# Tuning an antibody Fv against an AMP-binding enzyme C-terminal domain

The target is an AMP-binding enzyme C-terminal domain-containing protein from Actinomycetota, possibly just one domain of it: MTITGRLTAVIIRGGENISIAEVEGVLERHPAVRHAVVIGYPDDRLGERVAAVVVAPSDFDLTACRQWFADQAVARFKTPEHVVRVDAIPTLAAGKPDRAALARLLSDSLG

The starting Fv is: VH: EVQLQQSGPELVKPGASVKISCKASGYSVRYIMFNWMKQSPEKSLEWIGEISLGSGGTTDNQKFKAKATLTVDKSSSTAYMQLKSLTSEDSAVYYCARNDFDYWGQGTSVTVSS VL: DIVLTQSPASLAVSLGQRATISCRASESLTADNYRGLQWYQQKPGQPPKVLIYAASKLESGVPARFSGSGSGTDFSLNIHPVEEDDIAMYFCQQDLLDPLTFGGGTKLEIK

This is the structural model for those sequences.
Amino acid sequence: MTITGRLTAVIIRGGENISIAEVEGVLERHPAVRHAVVIGYPDDRLGERVAAVVVAPSDFDLTACRQWFADQAVARFKTPEHVVRVDAIPTLAAGKPDRAALARLLSDSLG
Amino acid sequence: EVQLQQSGPELVKPGASVKISCKASGYSVRYIMFNWMKQSPEKSLEWIGEISLGSGGTTDNQKFKAKATLTVDKSSSTAYMQLKSLTSEDSAVYYCARNDFDYWGQGTSVTVSS
Amino acid sequence: DIVLTQSPASLAVSLGQRATISCRASESLTADNYRGLQWYQQKPGQPPKVLIYAASKLESGVPARFSGSGSGTDFSLNIHPVEEDDIAMYFCQQDLLDPLTFGGGTKLEIK
């Protein structure tokens, strides 16, 4: 097998595939966002919804995120519905994102 | 299921302000996003904006930015919309709905009489 | 803002016949495979009730005699067979881009 990339990482929201890489790219084009990790979270009606964990100044919030996506003319269904701002993305020893820590951050923020 | 209960009808004078509420109850309401709509007599619905219960973050229709202020109270799972400097053009039924528009409040009639 | 133009403004249909309501958008409502158009029914004194989301997906609990179709800028709601309970106003709504916008409405009556 010559394909070495991850499986296509998508969030399935109401039966619609949303590319995680696309949403992360939109976020990282924001002047204040240094890094973004996009994560799906469970939803009873839609299956999943879109959340983002971002490395950004403390005043970056959901309002700033949604305004940026609107400014970039990105379709609303791809726009994060929850944003967690952090100073640094949690990483494992090898520098990979710590997905368990990210899931906990998101779960705690969603309440 | 989710239920949205709005506050009762308002009869107000021009120039006054009014604050209407939308209380969410049921399963999984902690991170609900409330949307507010205006429906004038014989007119279509107009979207006013959206507010997250969890974060308080808003997305506003610029048309209503000077007219409407959206807030939330997380402890009571309640969204509020304050309408200010009321005129007869603000007389309408105002609805809240959650972000998928699958659950709507019953509507709040606001009547601005001279 | 994306303008939605519904036609006709009113429609009278005999019981058992087909009612077709059109919604035309000033811009395409298709992004990737997502078609960001919803249909609502509103009876007097009641809030709107969603019938169709994502152009053609039937909301849970809505009778199968309601169906939606279309893509790009042209969308239709079909009701077949029309029943007495279908006397109402019908609205299309786009959720592709902020600000969300609604069509002007179509009144359905039974002849």

Binder residues carry H: or L: for the heavy or light chain, and target residues have no prefix. Numbering runs sequentially along each chain.

The site is rich in arginine. At the start, CDR-H3 faces R13, R45 and R49, CDR-H2 reaches T63, R66 and R76, and CDR-L3 also holds R76. CDR-H1 meets the C-terminal L110 and G111, while CDR-L1 lies against E16, F77 and K78. All structures and effects described here come from computational prediction, not measurement.

## The heavy-chain loops and the arginines

The predicted effect of H:T59→V with H:D100→S on binding is favorable. Valine rests against R66, which threonine only grazed. Serine stays against R45 but gives up the aspartate's salt bridges to R13, R45 and R49. Removing a negative charge near D43 may offset that loss, as may new contacts from H:Y27 to D44 and from the H:Y31 backbone to R49. This variant becomes the baseline, the design on which further changes are made.

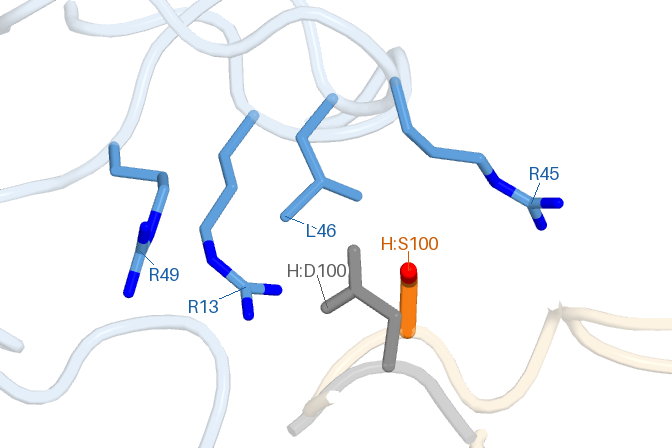
H:D100→S, with the old side chain in gray, the new one in orange, and target residues R13, R45, L46 and R49 in blue. Each close-up shows one of several predicted models, with close polar atoms joined by dashes; the text goes by what most predictions agree on, which may be fewer bonds.

The modelled interaction of the H:M33→Y, H:G57→N and L:Y53→Q variant loses strength against the baseline. H:Y33 trades contact with E81 for a hydrogen bond to Y41, H:N57 bonds to H82, and L:Q53 loses a faint contact with R45. The Fv also shifts and the H:E50 salt bridge to R66 breaks, so the new hydrogen bonds seem to come at the expense of the overall fit.

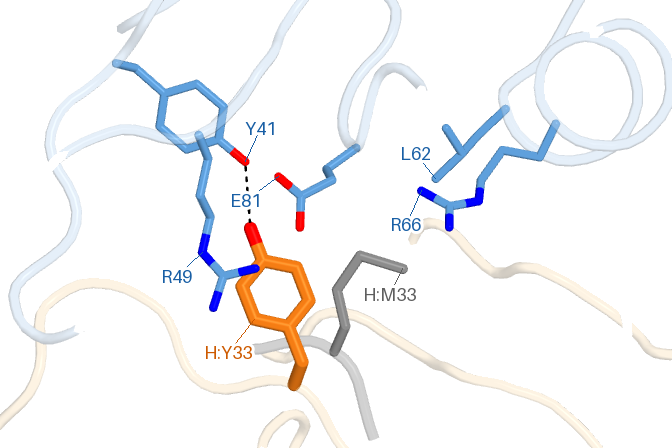
H:M33→Y beside Y41, R49, L62, R66 and E81.

In the prediction, H:Y31→W, L:D32→Y and L:Y53→H together appear to compromise binding severely. In the baseline, H:Y31 touches R49 and L110, L:D32 pairs with K78, and L:Y53 skims R45. The variant cannot be placed reliably on the target, so there are no new contacts to explain the loss.

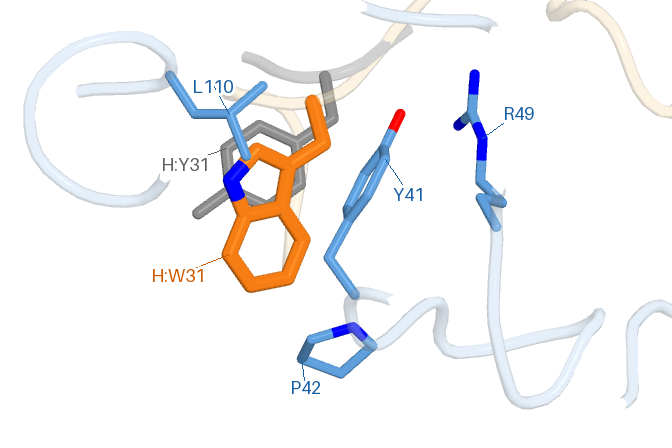
H:Y31→W with Y41, P42, R49 and L110.

The computed effect of H:G54→I alone is favorable. Glycine makes no lasting contact, whereas isoleucine reaches lightly toward H82, S109 and L110. A hydrophobic side chain plausibly covers surface that glycine leaves open. The change joins the baseline.

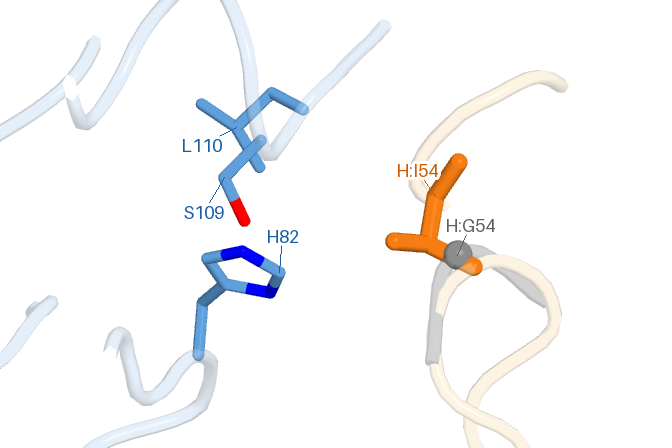
H:G54→I near H82, S109 and L110.

With H:T58→Q, L:Y34→I and L:L100→E, the predicted interaction is far weaker than the baseline's. The original residues supply a backbone hydrogen bond to T63, an aromatic ring against E16 and F77, and a nonpolar contact with R76. No dependable bound arrangement emerges for the variant. Losing the ring or burying a charge could be costly, but neither is tested alone.

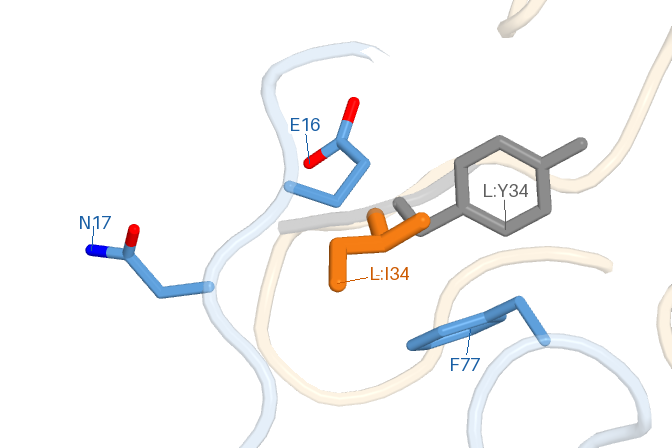
L:Y34→I with E16, N17 and F77.

As modelled, H:T58→H, H:N99→D and L:L100→I appear to boost binding. Histidine keeps the backbone bond to T63 and also leans on that residue, while isoleucine preserves the R76 contact. H:D99 exchanges a hydrogen bond to E81 for salt bridges to R13 and R49, which may outweigh having E81's like charge nearby. Elsewhere, H:S100 gains a hydrogen bond to R45 and L:D98 a salt bridge to R66. All three changes carry forward.

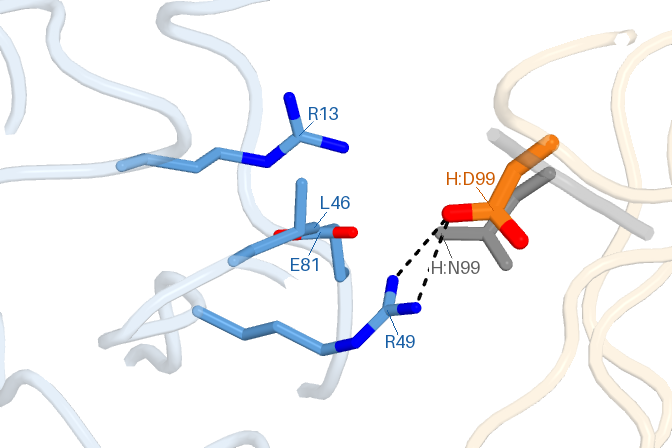
H:N99→D among R13, L46, R49 and E81.

## The Y41–R49 stretch and the K78 edge

The predicted effect of H:Y31→L with H:S100→M is essentially null, so the baseline stays. Leucine retains the contacts with Y41 and R49 but not L110. Methionine replaces the hydrogen bond to R45 with glancing contacts. New hydrogen bonds from H:R30 to L110 and from the H:D99 backbone to R45 may compensate.

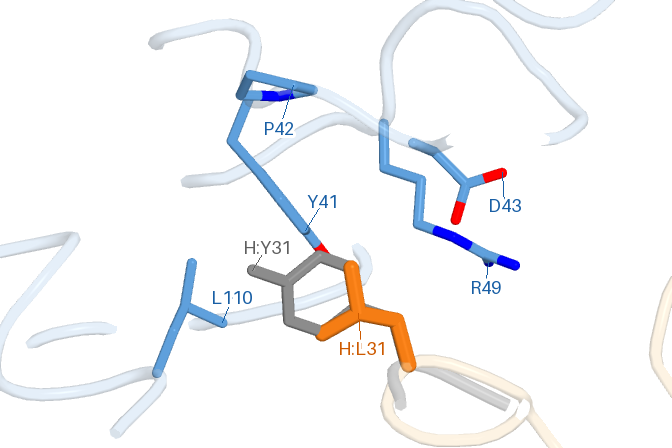
H:Y31→L beside Y41, P42, D43, R49 and L110.

The H:S28→D, H:G56→M and H:S100→D variant loses computed binding strength against the baseline. H:S28 hydrogen-bonds to D44, and although aspartate finds the R45 backbone, it brings a negative charge next to D43 and D44. H:M56 only brushes T63, as glycine did. H:D100 gains a salt bridge to R45, but repulsion from the acidic pair plausibly costs more.

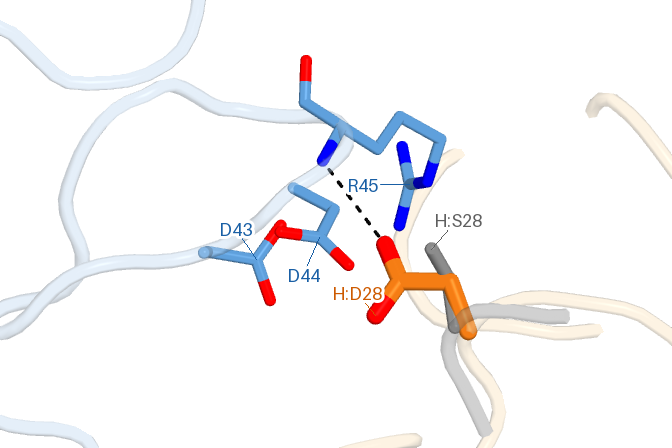
H:S28→D next to D43, D44 and R45.

In the model, H:Y27→G, H:Y31→N and L:I100→P appear neutral and are not kept. Glycine drops the D44 contact, while proline still lies against R76. Asparagine keeps R49 and swaps the ring's contacts with Y41 and L110 for hydrogen bonds to D43 and the P42 backbone. This suggests that H:31 can use either polar or nonpolar chemistry.

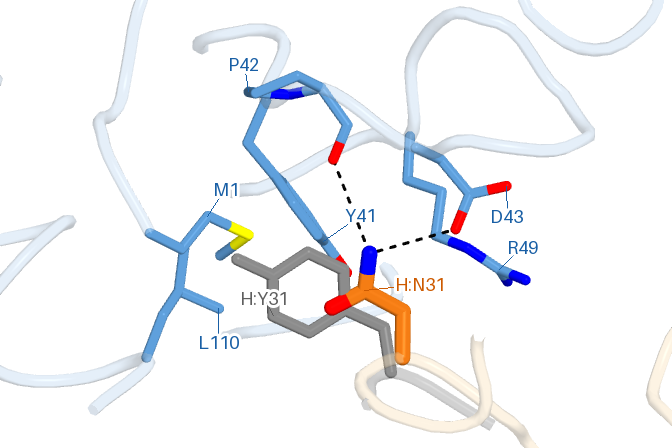
H:Y31→N with Y41, P42, D43, R49 and L110.

L:D32→A has no clear effect on predicted binding. Alanine removes both a salt bridge to K78 and a like-charge approach to E22, which may roughly cancel. The baseline retains aspartate.

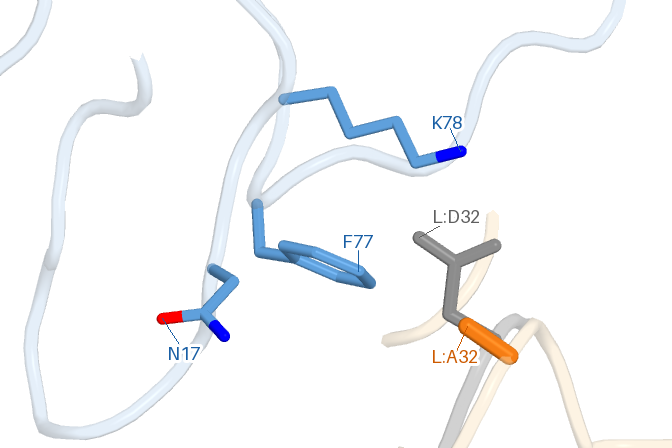
L:D32→A near N17, F77 and K78.

The modelled interaction with H:Y27→S and H:R98→N keeps about the baseline's strength, and neither change is adopted. Serine hardly reaches D44, where tyrosine made firm contact. Asparagine removes a positive charge beside R45, but the H:S100 hydrogen bond to that arginine also disappears, so any relief may be spent on lost contacts.

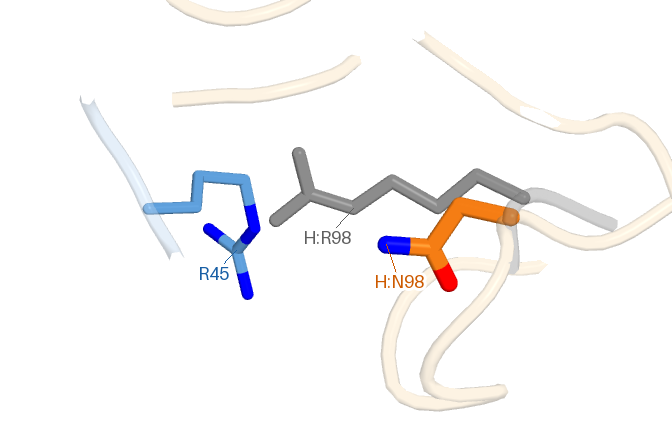
H:R98→N beside R45.

## The T63–R76 face and the C-terminal patch

By prediction, H:S28→A, H:V59→K and L:L97→P appear to compromise binding badly. Alanine loses the hydrogen bond to D44, and proline loses leucine's contact with A73. Lysine lies along R66 and Q67, putting a positive charge by an arginine, and the L:D98 salt bridge to R66 is lost. Any of the three could contribute.

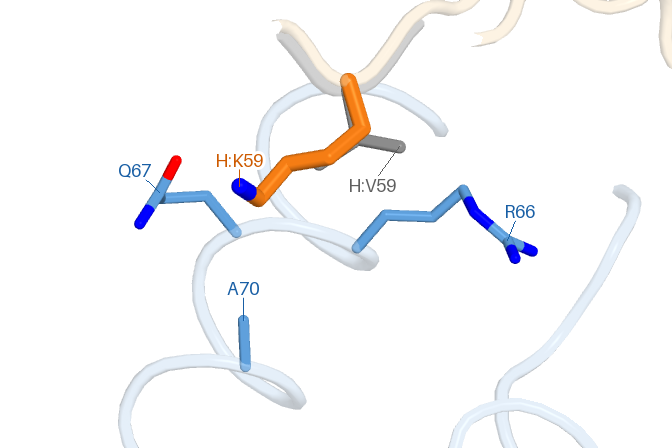
H:V59→K with R66, Q67 and A70.

The computed effect of H:M33→Q, H:E50→Q and H:I54→F is unfavorable. H:33 remains only marginally engaged, and phenylalanine adds S109 to the H82 and L110 contacts that isoleucine makes in this baseline. H:Q50, however, gives up the salt bridges to R66 and R76. That is the likeliest cause, although H:Y31 also comes away from Y41 and R49.

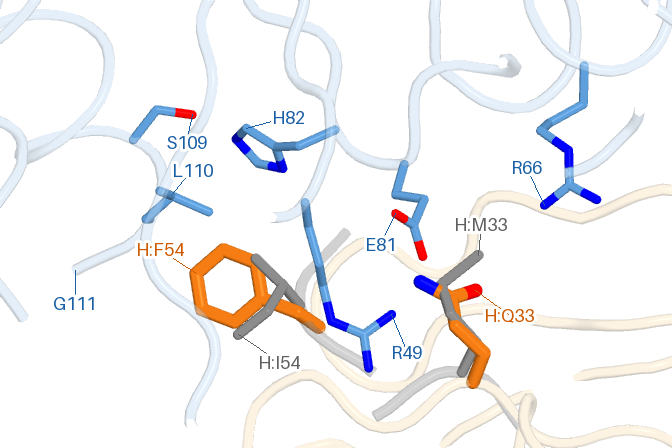
H:I54→F and H:M33→Q with R49, R66, E81, H82, S109 and L110.

With the reversions H:H58→T and H:V59→T, the predicted interaction roughly holds its strength, and the baseline is unchanged. The backbone bond to T63 survives, while the side-chain contacts with T63 and R66 loosen. This hints that the earlier gains owed more to the accompanying changes, such as H:D100→S and H:N99→D, though the background now differs.

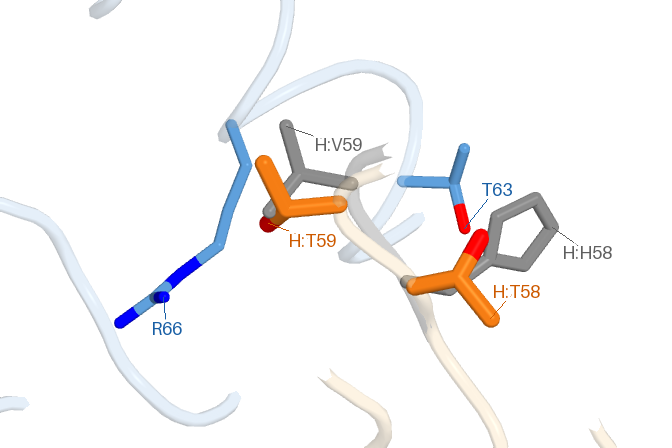
H:H58→T and H:V59→T beside T63 and R66.

As computed, H:G57→D appears to weaken binding. Glycine sits lightly by L62 and T63. Aspartate presses against D61 and L62 and bonds to the L62 backbone, but it shares D61's charge. Meanwhile H:I54 loses its hold on H82, and H:H58 no longer leans on T63.

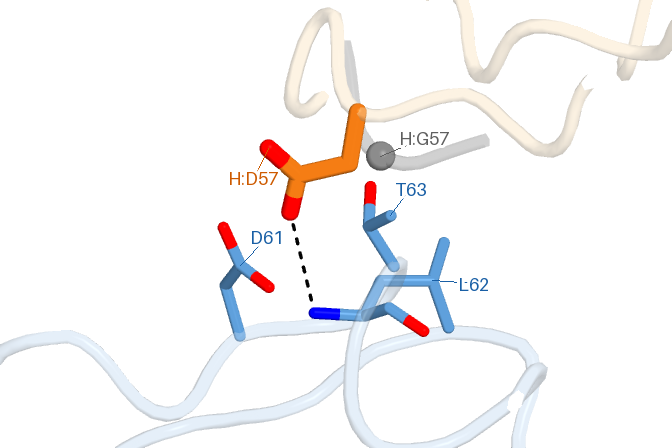
H:G57→D next to D61, L62 and T63.

The expected effect of L:D95→S on binding is null, and it is not carried forward. Both side chains merely graze R76, so this aspartate seems to add little despite lying near an arginine.

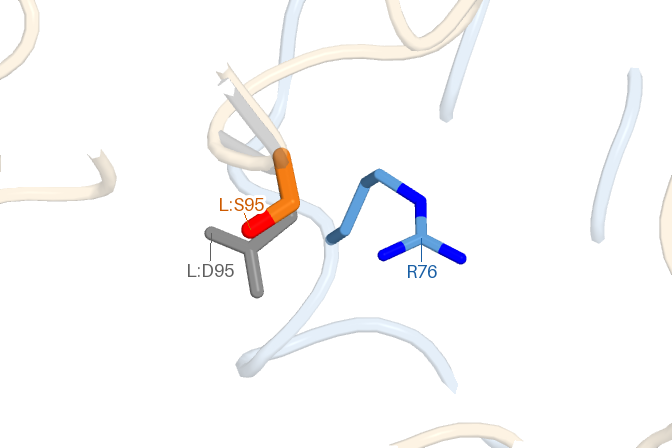
L:D95→S near R76.

The H:G57→Y variant loses modelled binding strength against the baseline. Tyrosine settles against D61 and L62, yet the same H:I54 and H:H58 contacts vanish as with aspartate. Since acidic and aromatic side chains both do this, charge alone is an unlikely explanation. The loop probably needs glycine's small size or backbone freedom.

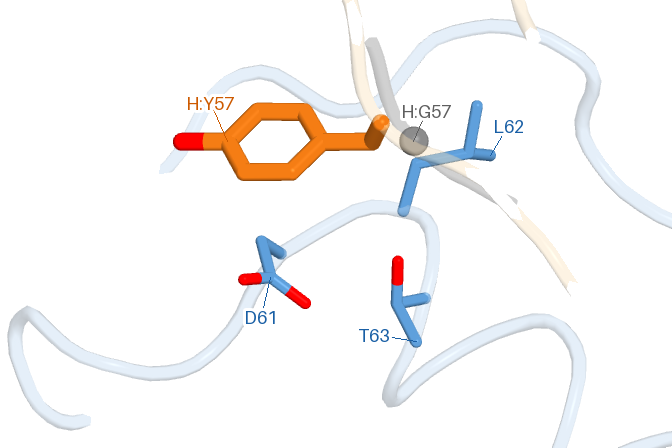
H:G57→Y next to D61, L62 and T63.

In the prediction, H:R30→T appears neutral, and the baseline keeps arginine. Threonine loses the hydrogen bond to the G111 backbone and forms nothing stable in its place. A bond to the probably mobile end of a chain may be worth little.

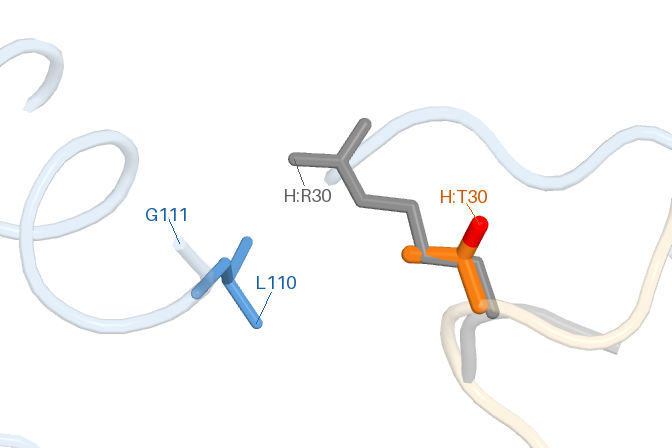
H:R30→T beside L110 and G111.

## The whole interface

The best design carries H:G54→I, H:T58→H, H:T59→V, H:N99→D, H:D100→S and L:L100→I. It is predicted to bind far better than the starting Fv, with a confidently modelled interface.

Its sequence is: VH: EVQLQQSGPELVKPGASVKISCKASGYSVRYIMFNWMKQSPEKSLEWIGEISLISGGHVDNQKFKAKATLTVDKSSSTAYMQLKSLTSEDSAVYYCARDSFDYWGQGTSVTVSS VL: DIVLTQSPASLAVSLGQRATISCRASESLTADNYRGLQWYQQKPGQPPKVLIYAASKLESGVPARFSGSGSGTDFSLNIHPVEEDDIAMYFCQQDLLDPITFGGGTKLEIK

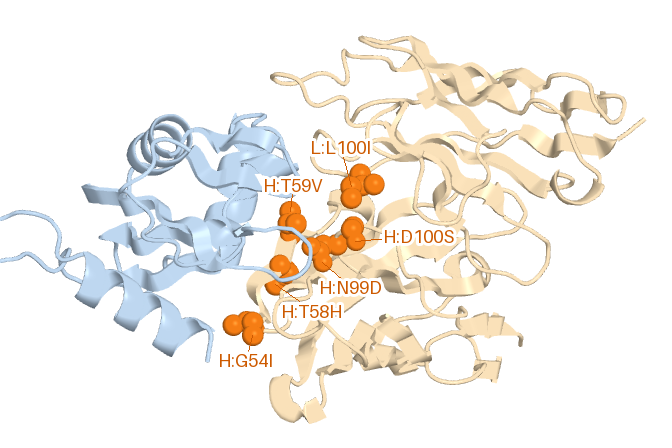
The final complex, with the target in pale blue, the binder in pale orange, and side chains that differ from the start as orange spheres.

The predictions favor acids placed where they pair directly with the target's arginines: H:E50 and L:D98 with R66 and R76, H:D99 with R13 and R49, and H:D102 with R45. Support for these comes from contacts and combined changes. The one isolated gain is hydrophobic isoleucine at H:54, facing H82 and L110. The favored design also keeps glycine at H:57, serine at H:28 and H:100, an aromatic ring at L:34, and a nonpolar residue at L:100 against R76. There appears to be more freedom at H:27, H:30, L:32 and L:95, at least for smaller side chains.

The predictions argue most directly against adding a side chain at H:57. More tentatively, they disfavor acids near D43 and D44, a positive charge beside R66, and neutralizing H:E50.